# Shaping a nanobody against a STAS protein

The surface this nanobody covers is a largely helical patch of hydrophobic side chains, bordered by serine, lysine and arginine. It belongs to a sulfate transporter/antisigma-factor antagonist STAS protein from Chrysiogenaceae.

Target sequence: MSSPNQHSVETIDDVVVVTIGEDLNNPRSNMAFNDFLKEVYREHNPRKLLLSFEKVVFIDSSGIKEIILAHRHQQNVKGQLACAQLSTALLDLFKMVRLDKVFKIFPSRGEALEALREMP

Starting nanobody: QVQLVESGGGLVQAGGSLRLSCAASGSDSSLALMGWYRQAPGKQRELVAAILLDLLKFYADSVKGRFTISRDNAKNTVYLQMNSLKPGDTAVYYCNLFDVRWGGEKKYWGQGTQVTVSS

Structure prediction before any mutation:
């Protein structure tokens, strides 16, 4: 039996795209995502990072913390981070906690890729 | 159920300082957005400062450089240090908590504390 909800990484031009493969709603899932991102940083050293939420329905505050830490990592390496494909409910949550003022958020992967491609 | 208890308001001369405290009970506030709003007579309630997960701080433009928000997770308490106070800072200051763990459906408000800045 295969292990569902695995995160994935791919490179499209100069953008590293991480698809979050499961909800970020408990200690195990949040730790697994953190561990996955550490490998992405080590192996890809992304200057442009896109987080896709297409498979994410629910995120708790600990999961939000992991997204904030990813943003800080990209700031520390003078890179870029964007988020894409948030559900309406998840986007509303981000707005309620003011993360729409912090993150570059796009409705689609394509729009996010276009925006990131135009950055240095 | 979350309860918010504010303290530290009062009367102060312009240029002076006050420190507001807001203690939260009944929730793990370390996993929440907490902050301060203010409302002057005849005006809309406005955001002053907020802190998310003790990681991100947000300030209204009118208070940047003068006010500092901080959080003591062990005490579930958020503080607002208000320096270089101006008469325009006179308002009732409300503590607010938004519990992120519950999908954003739970917002809590304190009863408010008066801050009066005399010239």
């Amino acid at each position: 039996m295969s292990s569902p909800n695995q995160h994935s990484v791919e490179t499209i031009d100069d953008v590293v795209v991480v698809t979050i493969g499961e909800d970020l709603n408990n200690p195990r899932s949040n730790m697994a995502f953190n561990d996955f991102l550490k490998e992405v940083y080590r192996e890809h050293n992304p200057r442009k990072l896109l987080l896709s939420f297409e498979k994410v329905v629910f995120i708790d505050s600990s999961g939000i913390k992991e997204i904030i830490l990813a943003h800080r990592h990209q700031q520390n390496v003078k890179g870029q981070l964007a988020c894409a494909q948030l559900s309406t409910a998840l986007l509303d949550l981000f707005k309620m906690v003011r993360l729409d003022k912090v993150f570059k958020i796009f409705p689609s992967r394509g729009e996010a890729l276009e925006a990131l491609r135009e950055m240095p | 159920q979350v309860q918010l208890v504010e303290s530290g308001g009062g009367l102060v001369q312009a240029g002076g300082s006050l420190r507001l405290s807001c203690a939260a009970s009944g929730s793990d506030s370390s996993l929440a957005l907490m902050g301060w709003y203010r409302q002057a007579p005849g005006k809309q309630r406005e955001l002053v400062a907020a802190i998310l997960l003790d990681l991100l701080k947000f300030y209204a433009d009118s208070v940047k450089g003068r006010f500092t928000i901080s959080r003591d997770n062990a005490k579930n308490t958020v503080y607002l240090q208000m320096n270089s106070l101006k008469p325009g800072d006179t308002a009732v200051y409300y503590c607010n908590l938004f519990d992120v763990r519950w999908g954003g459906e739970k917002k809590y408000w304190g009863q408010g504390t008066q801050v009066t800045v005399s010239s």

Numbering runs sequentially along each chain, without an antibody scheme. At the start, the binder's CDR2 loop lays four leucines and a phenylalanine across target residues including Ile68, Val97 and Val102, while CDR1 reaches target Ser61 and CDR3 reaches target Met96. Every structure and outcome here is predicted, and none has been measured. Each variant is built from, and compared with, the incumbent, the best design so far.

1. With tyrosine in place of Leu31 in CDR1, predicted affinity falls. The leucine rests against target Ser61 and hydrogen bonds to it through the backbone. The variant has no reliable pose, so the ring's effect on those contacts is unclear.

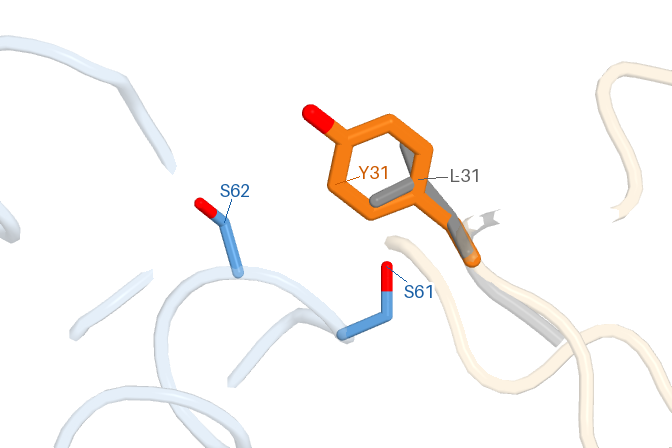
Tyrosine (orange) in place of binder Leu31 (gray), overlaid beside target Ser61 and Ser62 (blue). Here and below, any dashes link polar atoms that lie close in one sampled model; some don't hold up in repeat predictions, and the text doesn't count them.

2. Tryptophan in place of Leu55 in CDR2 is computed to be unfavorable. The leucine lies against target Lys65, Ile68 and Arg72, with a backbone hydrogen bond to the arginine. The variant cannot be placed confidently, perhaps because an indole is too bulky here.

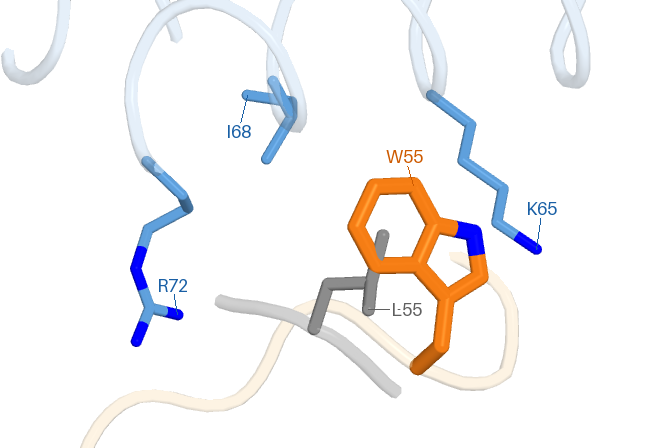
Tryptophan in place of binder Leu55, with target Lys65, Ile68 and Arg72.

3. Tryptophan in place of Leu55 returns with glutamine in place of Arg101 in CDR3, and predicted affinity falls. The binder's arginine only grazes target Ser61. The pose is again uncertain, so replacing this peripheral charge does not rescue the tryptophan design.

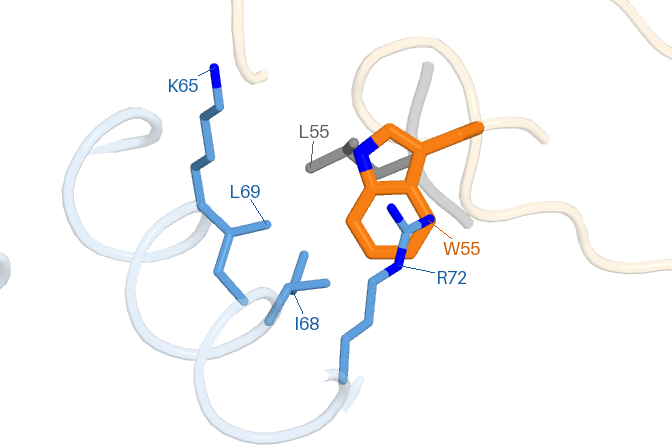
Tryptophan in place of binder Leu55, overlaid near target Lys65, Ile68, Leu69 and Arg72.

4. Isoleucine in place of Leu52 and leucine in place of Phe58, both in CDR2, are computed to be unfavorable. Binder Leu52 meets target Ile68, Val97 and Leu99, while the phenylalanine covers target Arg98 and Val102. No dependable pose emerges, and either the altered branching or the missing ring could spoil the fit.

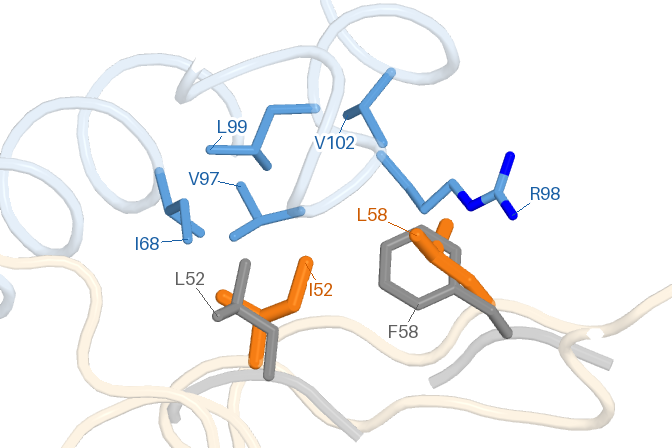
Isoleucine and leucine in place of binder Leu52 and Phe58, with target Ile68, Val97, Arg98 and Val102.

5. Given tyrosine in place of Phe58, the binder's predicted affinity falls. Only a hydroxyl is added, yet the pose becomes uncertain. The ring's seat on target Arg98 and Val102 may not accommodate a polar tip.

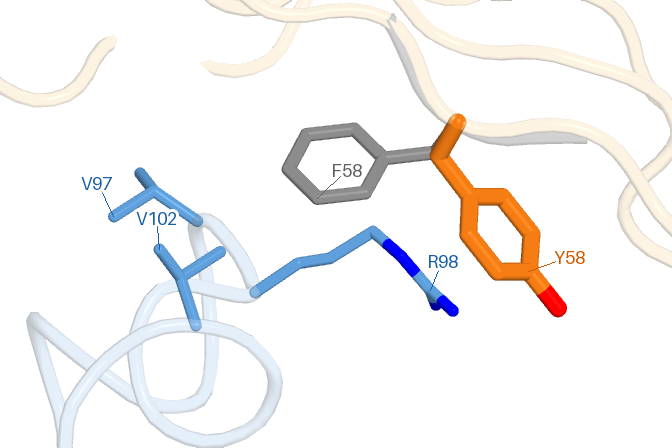
Tyrosine in place of binder Phe58, overlaid near target Val97, Arg98 and Val102.

6. Leucine in place of Phe98 in CDR3 is computed to be favorable, and this variant replaces the starting design as incumbent. The ring lies against target Met96 and Val97, whereas leucine just brushes Met96. Reduced contact does not explain the gain, though a smaller residue might let its neighbors settle.

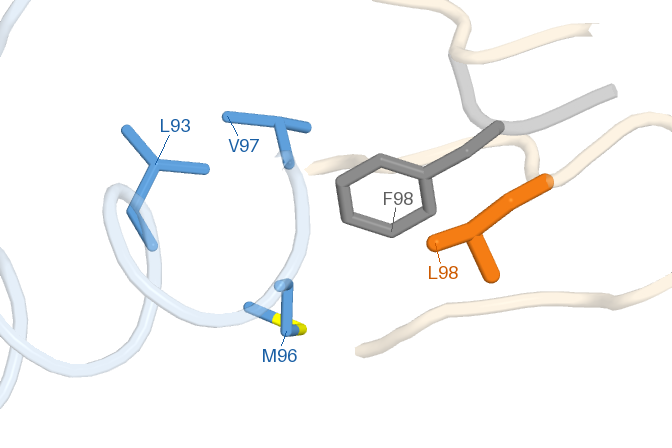
Leucine in place of binder Phe98, with target Leu93, Met96 and Val97.

7. With tyrosine in place of Leu31 and glutamine in place of Glu105 in CDR3, predicted affinity rises, and both are kept. Binder Leu31 by now touches target Ser61, Leu93 and Val97, while tyrosine holds no lasting contact. Glutamine sheds a charge and still meets target Met96. These contacts leave the gain unexplained, and the background has changed since tyrosine was tried alone, so neither substitution can take the credit.

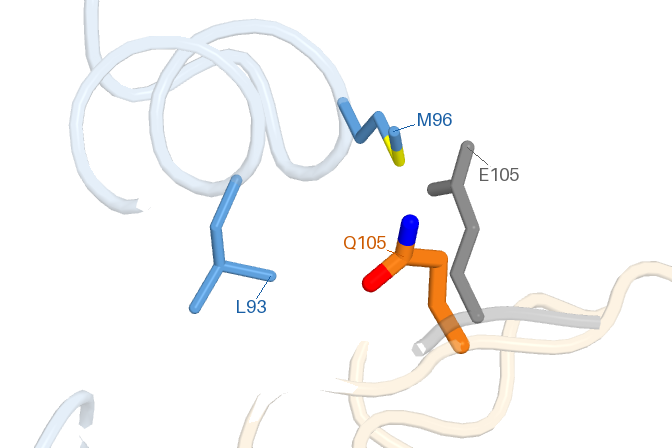
Glutamine in place of binder Glu105, overlaid near target Leu93 and Met96.

8. Valine in place of Leu98 in CDR3 is computed to be strongly unfavorable. The incumbent's leucine now sits against target Met96, and the variant finds no convincing pose. Shorter, beta-branched valine may lack the reach of leucine and phenylalanine.

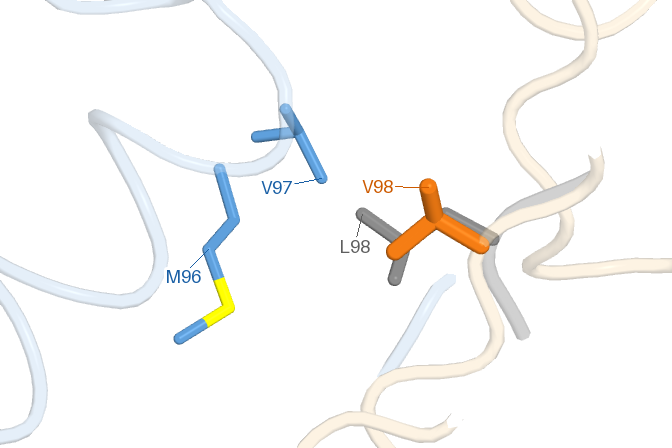
Valine in place of binder Leu98, overlaid near target Met96 and Val97.

9. When CDR2 takes tyrosine in place of both Leu52 and Leu53, predicted affinity falls sharply. The first leucine nestles among target Ile68, Val97 and Leu99, and the second leans on target Lys65. Two large rings may crowd this area, although the pose is too uncertain to show it.

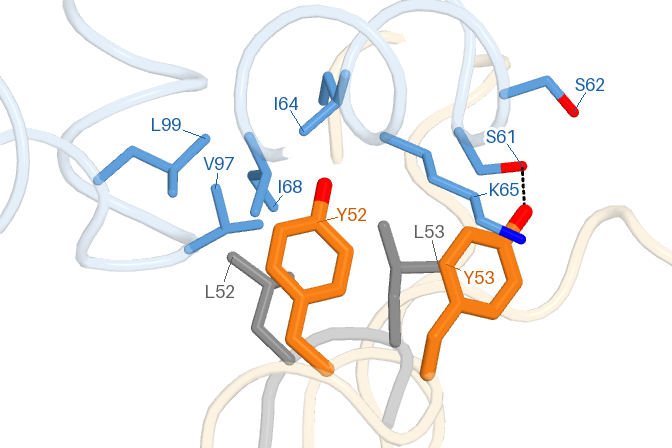
Tyrosines in place of binder Leu52 and Leu53, with target Lys65, Ile68, Val97 and Leu99.

10. Glutamine in place of Leu33 in CDR1 is computed to be favorable and carries forward. Leucine lies against target Arg98, whereas glutamine hydrogen bonds to the backbone of target Met96. The binder's framework Tyr37 also gains a hydrogen bond to that arginine, suggesting that this edge of the patch suits polar partners.

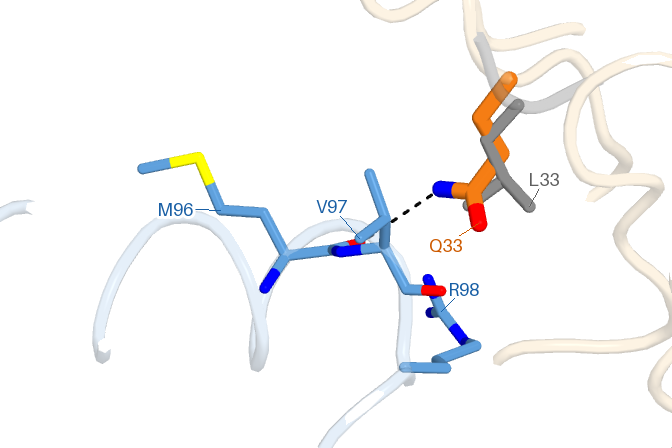
Glutamine in place of binder Leu33, with target Met96, Val97 and Arg98.

11. With valine in place of Leu52 and glycine in place of Phe58, the binder's predicted affinity falls steeply. No trustworthy pose remains. Shortening one side chain and deleting the other probably uncovers much of target Ile68, Val97, Leu99 and Val102.

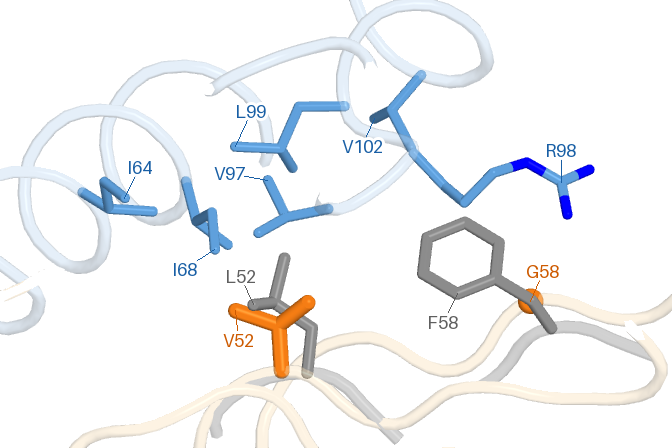
Valine and glycine in place of binder Leu52 and Phe58, with target Ile68, Val97, Leu99 and Val102.

12. Asparagine in place of Phe58 in CDR2 is computed to be unfavorable. The small amide still touches target Arg98 but no longer reaches Val102, which seems to suit a larger, nonpolar partner. Binder Tyr37 also loses its hydrogen bond, and binder Gln105 leaves target Leu93.

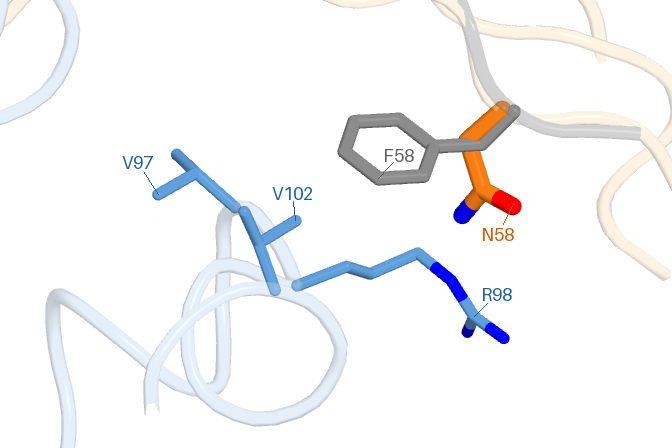
Asparagine in place of binder Phe58, with target Val97, Arg98 and Val102.

13. Glycine in place of Ser30 in CDR1 comes with threonine in place of Asp99 in CDR3. Predicted affinity rises, and both join the incumbent. Before and after, position 30 only skims target Ser61 and position 99 has no stable contact. The benefit may come through loop shape, since binder Val100 now meets target Ser61 and Ile64 and forms a backbone-to-backbone hydrogen bond with the serine.

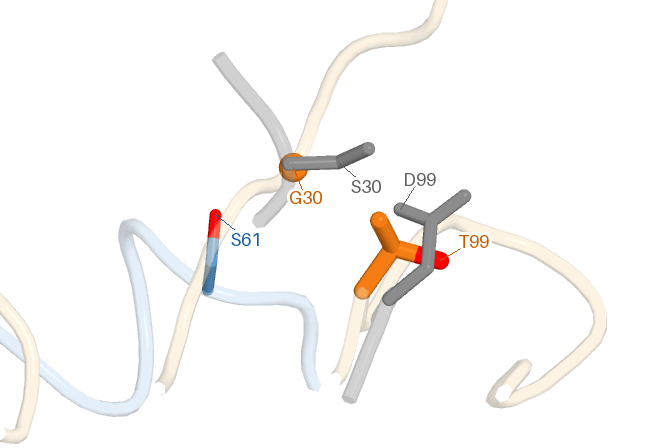
Glycine and threonine in place of binder Ser30 and Asp99, with target Ser61.

14. Isoleucine in place of Tyr31 and glycine in place of Trp102 in CDR3 are computed to be unfavorable. Where tyrosine grazes target Ser61, isoleucine engages Asp60, Ser61, Ile64 and Leu93. However, glycine gives up the tryptophan's contact with target Asn25, binder Leu52 leaves target Ile68, and binder Leu98 leaves target Met96. Such losses may outweigh the new packing.

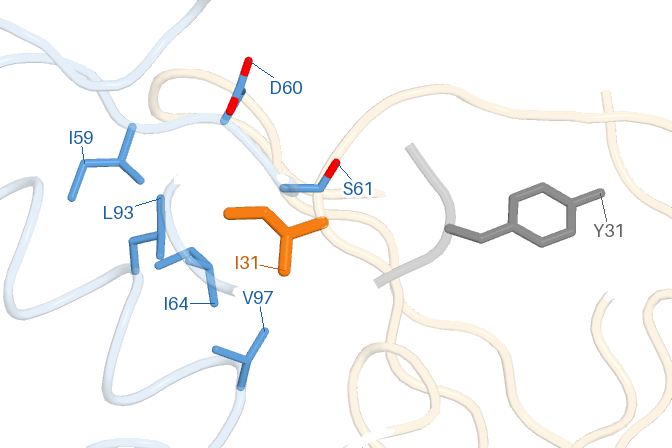
Isoleucine in place of binder Tyr31, overlaid near target Asp60, Ser61, Ile64 and Leu93.

15. With isoleucine in place of both Tyr31 and CDR2's Leu56, predicted affinity falls. Binder position 31 gains packing against target Ser61, Ile64 and Leu93, and position 56 keeps target Ile68 and Val102. Binder Val100 loses its backbone hydrogen bond, and Leu52 again parts from target Ile68, hinting that Ile31 shifts how CDR2 sits.

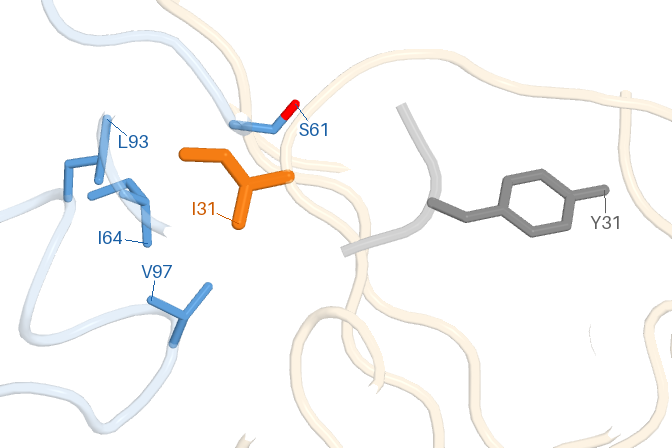
Isoleucine in place of binder Tyr31, overlaid near target Ser61, Ile64, Leu93 and Val97.

16. Leucine in place of Ala32 in CDR1, paired with glycine in place of Trp102, is computed to be favorable, and both are kept. Alanine hardly reaches target Ser61, but leucine spans Ser61, Ile64 and Val97, and binder Gln33 also meets that valine. The contact with target Asn25 goes, as does binder Val100's hold on target Ser61 and Ile64. Better hydrophobic filling is a plausible cause, though neither substitution is tested alone.

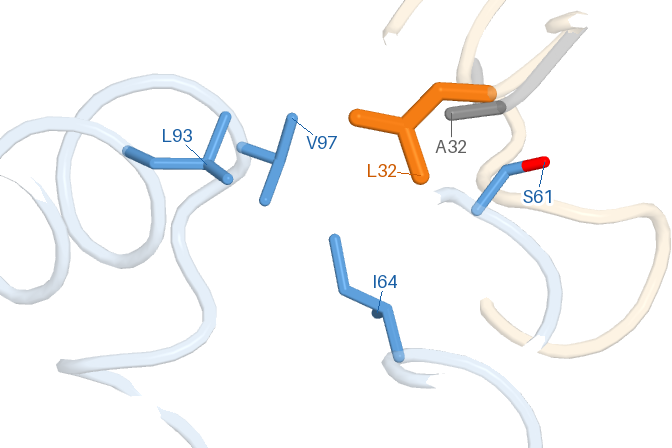
Leucine in place of binder Ala32, with target Ser61, Ile64, Leu93 and Val97.

17. When CDR2 carries glutamate in place of Leu52 and tyrosine in place of Phe58, predicted affinity falls sharply. Glutamate keeps target Val97 but loses Ile68 and Leu99, tyrosine keeps target Arg98 but loses Val102, and binder Tyr37's hydrogen bond disappears. A charge amid hydrophobic residues is probably costly, and new backbone hydrogen bonds to target Ser61 do not compensate.

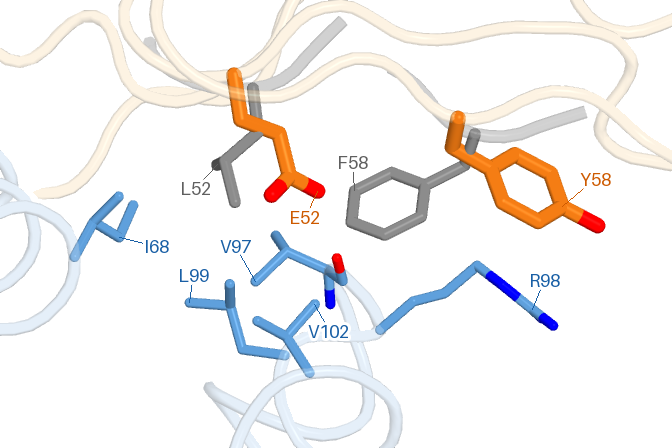
Glutamate and tyrosine in place of binder Leu52 and Phe58, with target Ile68, Val97, Arg98, Leu99 and Val102.

The best design overall is variant 16, with a confidently modelled interface and predicted affinity far above the start. It carries Gly30, Tyr31, Leu32, Gln33, Leu98, Thr99, Gly102 and Gln105.

Final nanobody: QVQLVESGGGLVQAGGSLRLSCAASGSDSGYLQMGWYRQAPGKQRELVAAILLDLLKFYADSVKGRFTISRDNAKNTVYLQMNSLKPGDTAVYYCNLLTVRGGGQKKYWGQGTQVTVSS

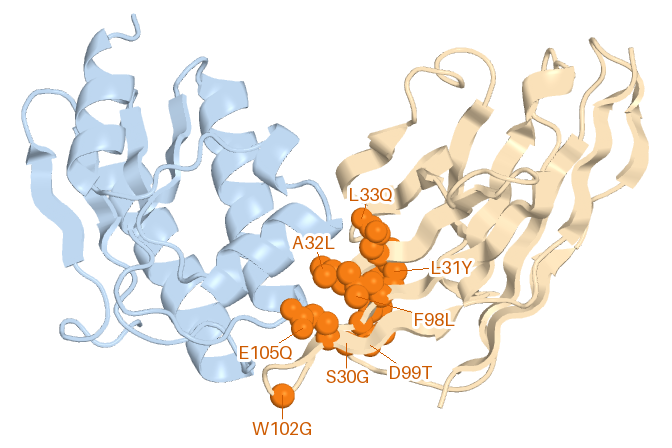
The final complex, with the target pale blue, the binder pale orange and the substituted side chains as orange spheres.

The predictions favor an intact hydrophobic CDR2. Binder Leu52 sits on target Ile68, Val97 and Leu99, and binder Phe58 on target Arg98 and Val102, with the loop's Leu53, Leu55 and Leu56 extending the cover toward target Lys65 and Arg72. Every variant that alters this loop lowers predicted affinity, though many carry two substitutions. Added bulk, trimming and polarity there all look worth avoiding.

Around that core, the predictions favor leucine at binder position 98 beside target Met96, in preference to phenylalanine and especially valine. They also favor glutamine at binder position 33, which ends up against target Val97 while binder Tyr37 hydrogen bonds to target Arg98. Binder Leu32 over target Ile64 and Val97 is supported as part of a pair. Extra packing, like that of binder Ile31, appears not to help when it comes with a looser CDR2 fit.